Variants of a minibinder against the ATP synthase epsilon chain

The target is the ATP synthase epsilon chain of Wigglesworthia glossinidia brevipalpis.

Target sequence: MNNKFYQLTVISAENFIFSNLVKKSNITGSEGNLGILPGHAPLITKIKPGLIHIISSKNIEEYIYLSGGILEINSNVVTVLADTAIRGKEIDEKKAIESKKNAEELILKSKERHEYIRAVIELSKAIAKLRVCKLSNK

Starting binder sequence: SEKERLEKEVKELHKPIPFLKRVIAEYMKKKPGDEPTKKIAEGILRRTEERFERDFKKWMKLGGNPKVLQ

Predicted structure:
């Protein structure tokens, strides 16, 4: 079935963040862009920290931060299962700035490989949150 | 080639399986009674494993080397 819309659901461990018909969405992360239109081929993939840009069936735009997770495209149903997902207008910008600063300090001070890798991931998450804040508040 | 296409597909399907199992386990710890979210995650895992098994069998018949998944 190929139509103008598809069902998009964005969920986290705690709740449903978004569930509605959309015209398109675009997942952006450190590995690049993935544009999703109706009729997209089946896909199951892991996603890294980033965001999803949504254009609803009513042409309302929204940005949602994704800490990472799984994307599944199956027929006309698209599901994003995220560890954490936060609507752009709900992101605490001051906390994200602080998280970025803390992660940068940990990167400089890390003595073990596991500490360094974790700090780089936290930096990536903070940067993605700040980007979503900027896009949502224009 | 068909073998190379299947190898790529098998590798891509293999990657999310441990993550999905971990996510389901995390859901059980945080929200023991949240059946709709758990069922969605379990459905994704089941479909991923089914596709993996199907493509893995085809790939092995074409001479695929499972050590590339390690």
């Amino acid at each position: 079935m190929n139509n103008k819309f598809y069902q998009l659901t964005v969920i986290s461990a705690e709740n449903f963040i978004f569930s509605n018909l959309v015209k398109k969405s675009n997942i952006t992360g450190s590995e690049g862009n993935l544009g999703i239109l109706p009729g997209h081929a089946p896909l199951i993939t892991k996603i890294k920290p980033g965001l999803i840009h949504i254009i609803s069936s009513k042409n309302i735009e929204e940005y949602i931060y994704l800490s990472g997770g799984i994307l599944e495209i199956n027929s006309n149903v698209v599901t994003v299962l995220a560890d954490t997902a936060i609507r752009g207008k709900e992101i605490d910008e001051k906390k994200a700035i602080e998280s970025k600063k803390n992660a940068e300090e940990l990167i400089l001070k890390s003595k073990e490989r596991h500490e360094y890798i974790r700090a780089v991931i936290e930096l990536s998450k903070a940067i993605a949150k700040l980007r979503v804040c900027k896009l949502s508040n224009k | 080639s068909e073998k190379e296409r299947l190898e790529k597909e098998v590798k891509e399907l293999h990657k999310p399986i441990p993550f999905l199992k971990r996510v389901i386990a995390e859901y059980m710890k945080k929200k023991p009674g949240d059946e709709p979210t758990k069922k969605i995650a379990e459905g994704i895992l089941r479909r991923t494993e089914e596709r993996f098994e199907r493509d893995f069998k085809k790939w092995m018949k074409l001479g695929g080397n499972p050590k590339v998944l390690q």

All structures and binding outcomes here are computed predictions, and none rests on an experiment.

1. P16I+E26K greatly improves predicted binding over the starting design. In the binder's first helix, P16 lies against target I70, whereas I16 rests on target I44 and T45. Binder E26 has no stable partner, but K26 forms a salt bridge with target D83. Removing a proline probably steadies the helix, and lysine complements the acidic D83, though their contributions cannot be separated. This mutant becomes the baseline.

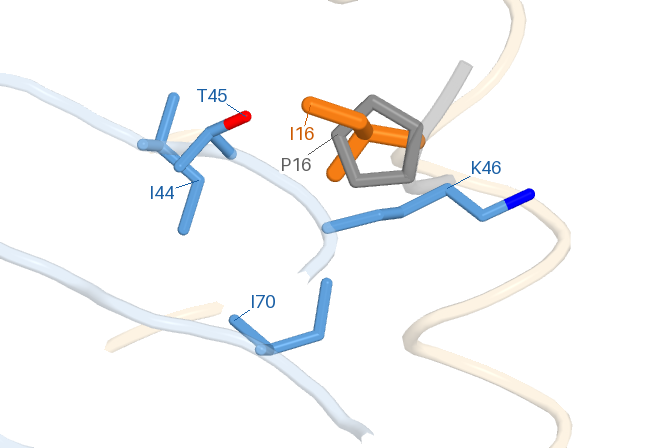
P16I beside target I44, T45, K46 and I70, with the old side chain gray, the new one orange and target residues blue. Here and below, any dashes link polar atoms that lie close in one sampled model; a bond that most other predictions lack is treated as absent in the text.

2. I44L, in the binder's second helix, leaves predicted binding essentially unchanged. Isoleucine contacts target E72, T79 and L81; leucine keeps E72 and L81 but exchanges T79 for I70. The two side chains have similar size and hydrophobicity, and either shape appears able to cover these target strands. The baseline keeps isoleucine.

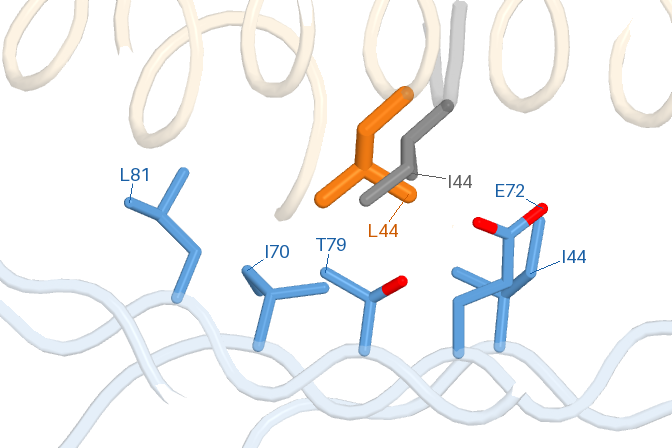
Binder I44L with target I44, I70, E72, T79 and L81.

3. With Y27F+R51K, the modelled interface holds steady. Binder Y27, in the first helix, hydrogen bonds to the backbone of target I11 and A82. Phenylalanine loses those bonds but still covers target I11, S12 and A13, suggesting that the ring matters more than its hydroxyl. At binder position 51, arginine and lysine both merely graze the target. Neither mutation is retained.

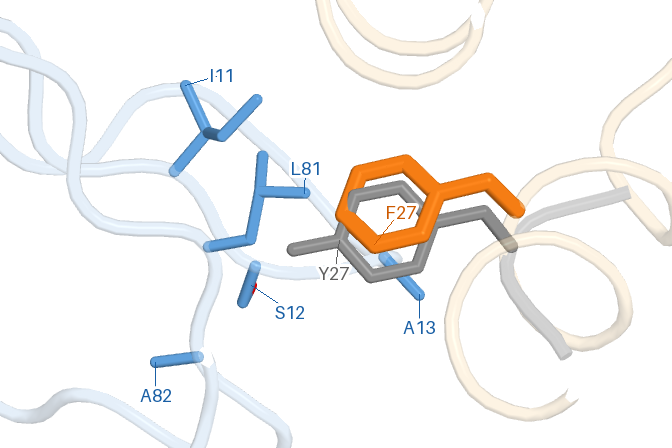
Y27F with target I11, S12, A13, L81 and A82.

4. L20I reduces predicted binding. Binder L20, in the first helix, only brushes target I70 and L81, while I20 sits more firmly on I70, so the local contacts do not explain the decline. Farther along, binder Y27 shifts from target I11 to L81 and A82, and binder P36 leaves target F16. The altered branching may change how the binder seats. The baseline stands.

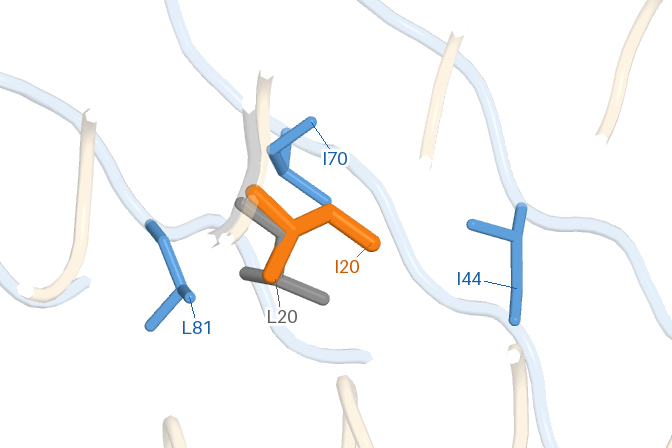
L20I near target I44, I70 and L81.

5. R51V makes no appreciable difference to predicted binding. The arginine, on the binder's second helix, just reaches target P42, L43 and I44, and the shorter valine makes no lasting contact. Neither length nor positive charge seems necessary at this peripheral position. The mutation is set aside.

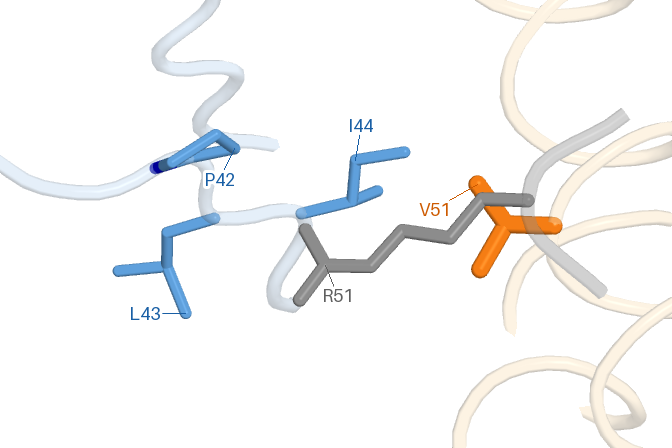
R51V opposite target P42, L43 and I44.

6. After K31S, predicted binding is about the same. K31, in the loop between the binder's helices, makes only glancing contact with target E14 and N15, and serine has no persistent partner. The exchange apparently gives up little and adds nothing, and the baseline stays as it is.

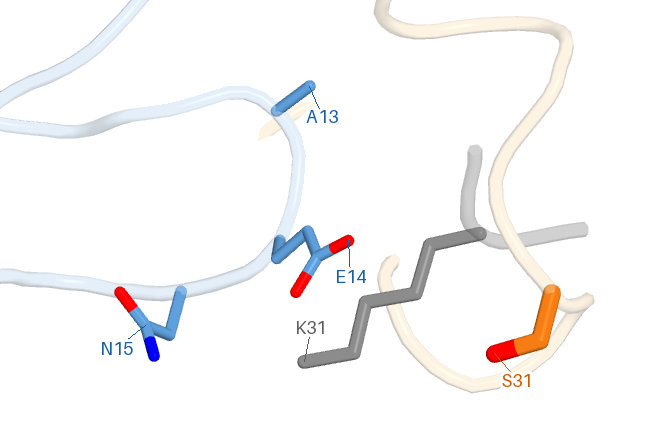
K31S beside target A13, E14 and N15.

7. With R47F+R51F, the modelled interface deteriorates sharply. In the baseline, R47 on the binder's second helix forms a salt bridge with target E72, while binder R51 is peripheral. Phenylalanine cannot pair with a carboxylate, so the missing bridge is a plausible cause, although R47F is not tested alone. The mutant cannot be placed reliably on the target, leaving its new contacts uncertain. Both mutations are discarded.

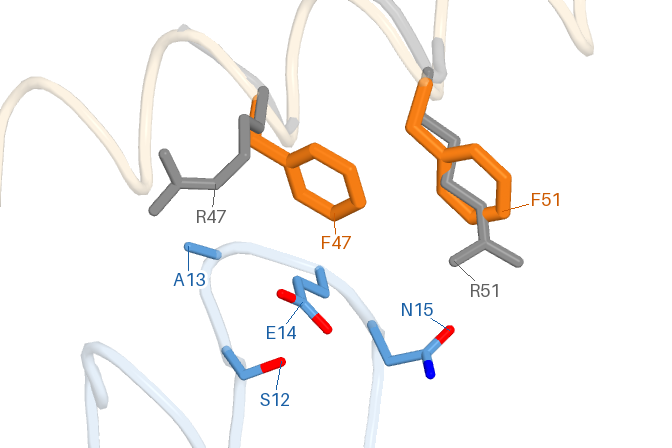
R47F+R51F, with the old binder laid onto the new pose, and target S12, A13, E14 and N15.

8. I40V+T48Y leaves predicted binding roughly unchanged. Both positions lie in the binder's second helix. I40 contacts target I11 and F16, whereas the smaller valine reaches only I11. Tyrosine preserves the contact that T48 makes with target I44 and adds packing and a hydrogen bond to target E72. The loss and gain may offset each other, or both may be minor. Neither is carried forward.

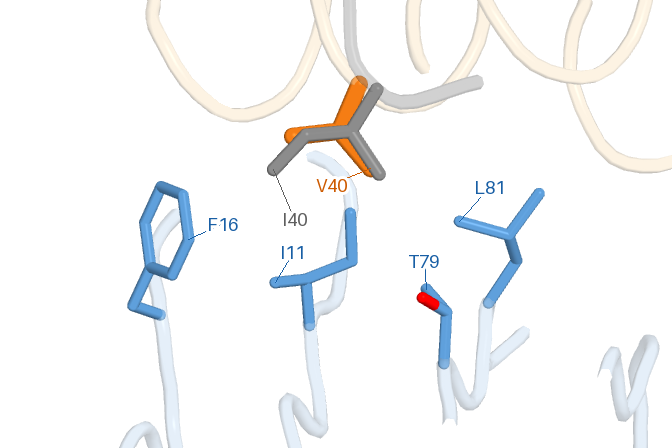
I40V with target I11, F16, T79 and L81.

9. For L20I+I44L, predicted binding is reduced. Binder I20, like the leucine it replaces, only skims target I70 and L81, and binder L44 again trades target T79 for I70. Binder Y27 loses its packing against target I11, and binder P36 its contact with target F16. The single mutants point to L20I as the likelier cause, since I44L alone is neutral. The pair is dropped.

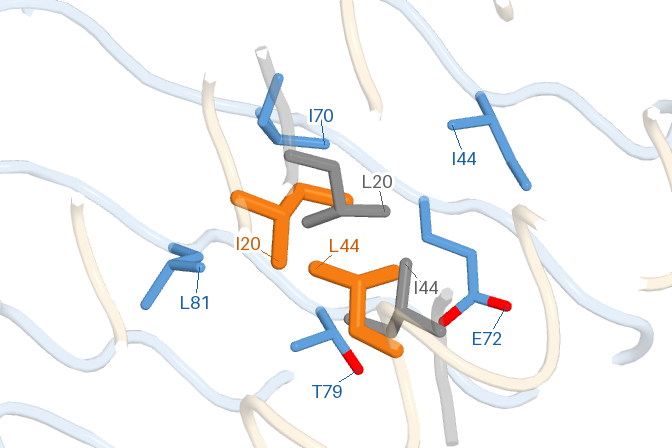
Binder L20I+I44L with target I44, I70, E72, T79 and L81.

10. K31N improves predicted binding. Where lysine lies loosely beside target E14 and N15, asparagine hydrogen bonds to the E14 backbone. Its amide seems to offer a reach and geometry that neither lysine nor serine provides here. Elsewhere, binder E12 gains hydrogen bonds to target T45 and the K46 backbone, while binder K26 loses its salt bridge with target D83. K31N joins P16I and E26K in the baseline.

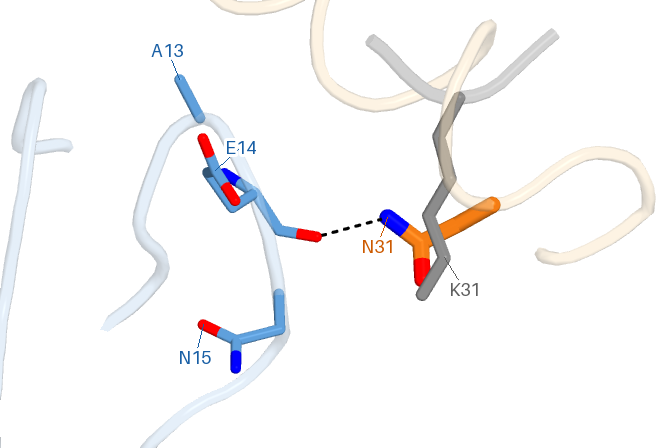
K31N beside target A13, E14 and N15.

11. N31H+I44L has little net effect on predicted binding. Histidine keeps the hydrogen bond to the backbone of target E14, consistent with that bond mattering more than the residue that supplies it. Binder L44 retains target E72 but gives up T79 and L81, while binder L20 picks up L81, perhaps in compensation. The baseline keeps its N31 and I44.

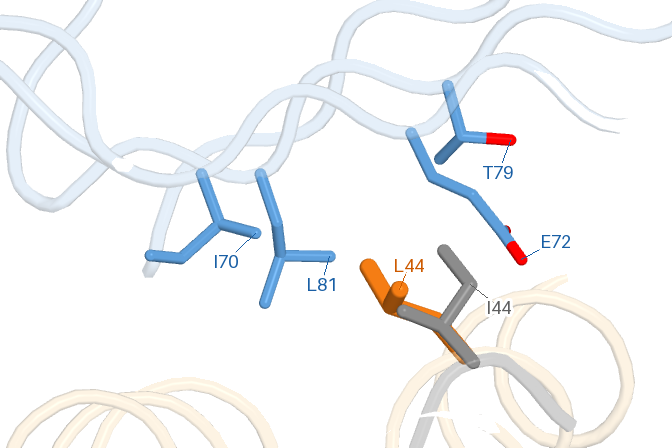
Binder I44L against target I70, E72, T79 and L81.

12. R47K+T48V greatly reduces predicted binding. In the baseline, binder R47 pairs with target E72 and binder T48 rests on target I44; the mutant has no dependable pose from which to read new contacts. Lysine keeps the charge but lacks arginine's broad hydrogen-bonding group, and valine resembles threonine without the hydroxyl. Since tyrosine is tolerated at position 48, suspicion falls more on R47K, but either could contribute. Neither is kept.

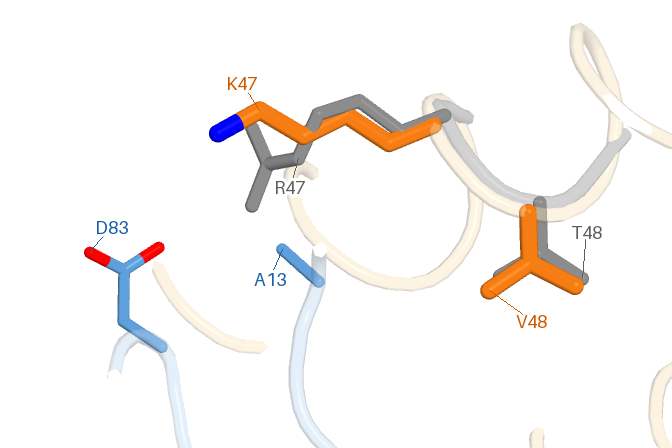
R47K+T48V, with the old binder laid onto the new pose, and target A13 and D83.

13. L20I+I44L, now on the baseline containing N31, leaves predicted binding about the same. Binder residue 20 moves from target I70 to L81, and binder L44 holds target E72 and L81 while losing T79. The same pair is unfavorable in mutant 9, so its effect appears to depend on the rest of the binder. The baseline is retained.

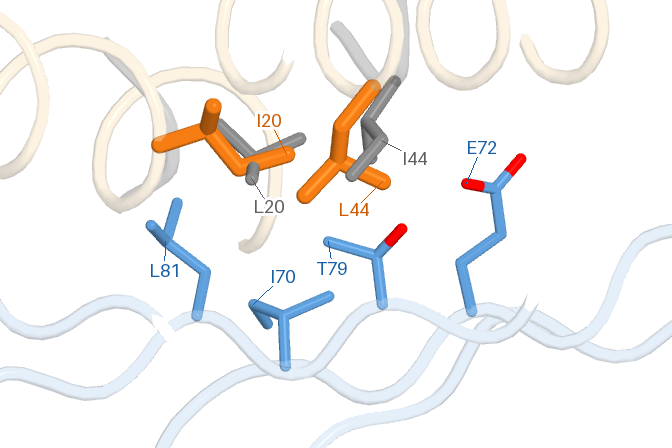
Binder L20I+I44L with target I70, E72, T79 and L81.

14. With K15E+L20I, the modelled interface improves. K15, in the binder's first helix, has no regular partner, whereas glutamate forms a salt bridge with target K46. Binder residue 20 again moves from target I70 to L81, and binder F19 gains target L81 and A82. Charge complementarity is an attractive explanation, because L20I brings no benefit in earlier mutants, but K15E is not examined alone. Both mutations enter the baseline.

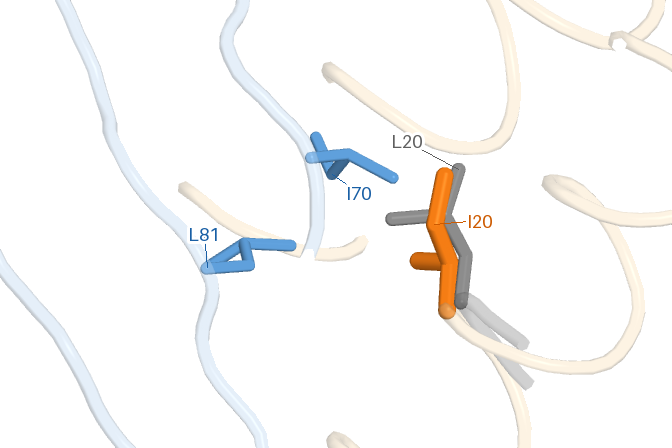
L20I near target I70 and L81.

15. E12Y+R51F reduces predicted binding. In the binder's first helix, Y12 keeps glutamate's hydrogen bonds to target T45 and the K46 backbone. Binder F51 lies against target I44, which arginine scarcely reaches. These contacts do not account for the decline. The cost may arise elsewhere, since binder I16 loses target T45 and binder F19 loses target L81 and A82. The mutant is not adopted.

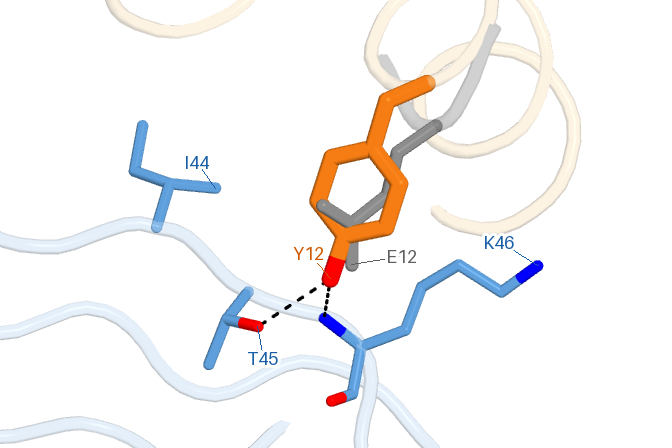
E12Y beside target I44, T45 and K46.

16. Following I40L, predicted binding is effectively unchanged. Binder I40 now makes only faint contact with target I11 and T79, and leucine settles against target T9 instead. Together with the valine of mutant 8, this suggests an edge position that accepts several aliphatic shapes. Isoleucine stays in the baseline.

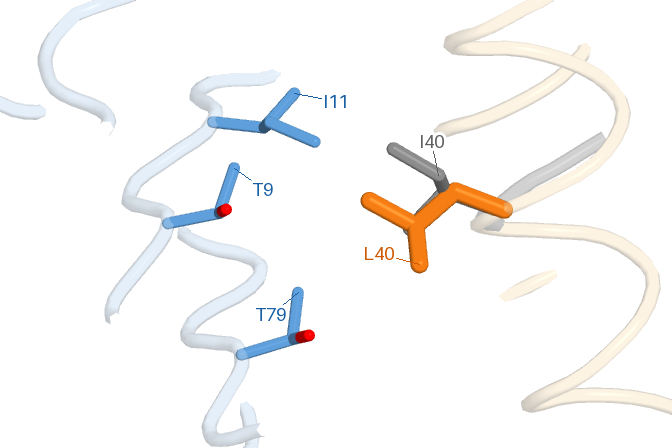
I40L with target T9, I11 and T79.

17. With F19S+Y27V, the modelled interface deteriorates severely. Binder F19 spreads over target G69, I70, L81, A82 and D83, whereas serine only grazes K46 and I70. Binder Y27 covers target I11, A13, E14 and N15 and shares a backbone hydrogen bond with A13; valine keeps just the packing against A13. Binder E12 also detaches from target T45 and K46. Lost aromatic surface probably loosens the first helix's hold, though each ring's share is unknown. The baseline keeps both.

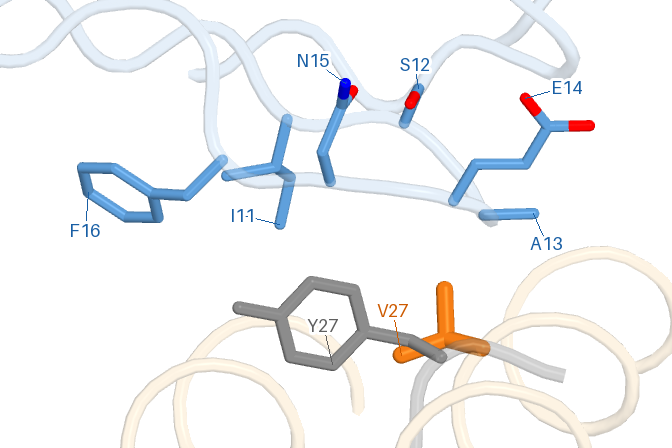
Y27V along the target segment from I11 to F16.

18. A41L+D55K leaves predicted binding much as it is. In the binder's second helix, A41 hardly reaches target L81, while leucine contacts both I11 and L81. Neither aspartate nor lysine at binder position 55 engages the target consistently. There seems to be room for a larger side chain at position 41, but filling it brings no evident benefit in this pair, and neither mutation is retained.

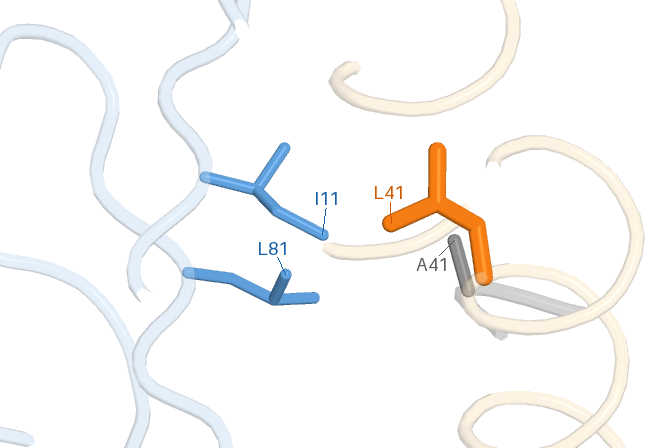
A41L beside target I11 and L81.

The best design overall is mutant 14, which carries K15E+P16I+L20I+E26K+K31N. Its predicted binding is greatly improved over the start, and its interface is modelled with confidence.

Final binder sequence: SEKERLEKEVKELHEIIPFIKRVIAKYMKKNPGDEPTKKIAEGILRRTEERFERDFKKWMKLGGNPKVLQ

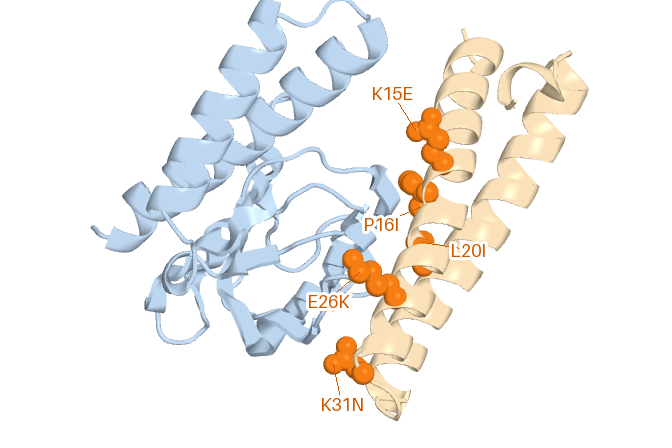
The whole final complex, with the target pale blue, the binder pale orange and side chains that differ from the start as orange spheres.

The predictions favor a binder that covers the target's strands with nonpolar side chains and adds well-placed polar contacts around them. On the first helix, this means aromatic rings at positions 19 and 27, the former over target G69, I70 and L81 and the latter along target I11 and A13 to N15. Isoleucine at binder position 16 with lysine at 26 is much preferred to proline with glutamate. On the second helix, binder position 44 accepts isoleucine or leucine near target E72 and L81.

The favored polar residues are arginine at binder position 47, facing target E72, and asparagine or perhaps histidine at 31, bonding to the backbone of target E14. Glutamates at binder positions 12 and 15 suit target T45 and K46, although the support for these, as for R47, comes from paired mutations. Binder positions 40, 41, 51 and 55 appear to offer little gain. The predictions argue against shrinking both aromatic side chains, replacing R47 along with a neighbor, or introducing E12Y+R51F. They also advise care with L20I, a seemingly conservative mutation whose effect appears to vary with the surrounding sequence.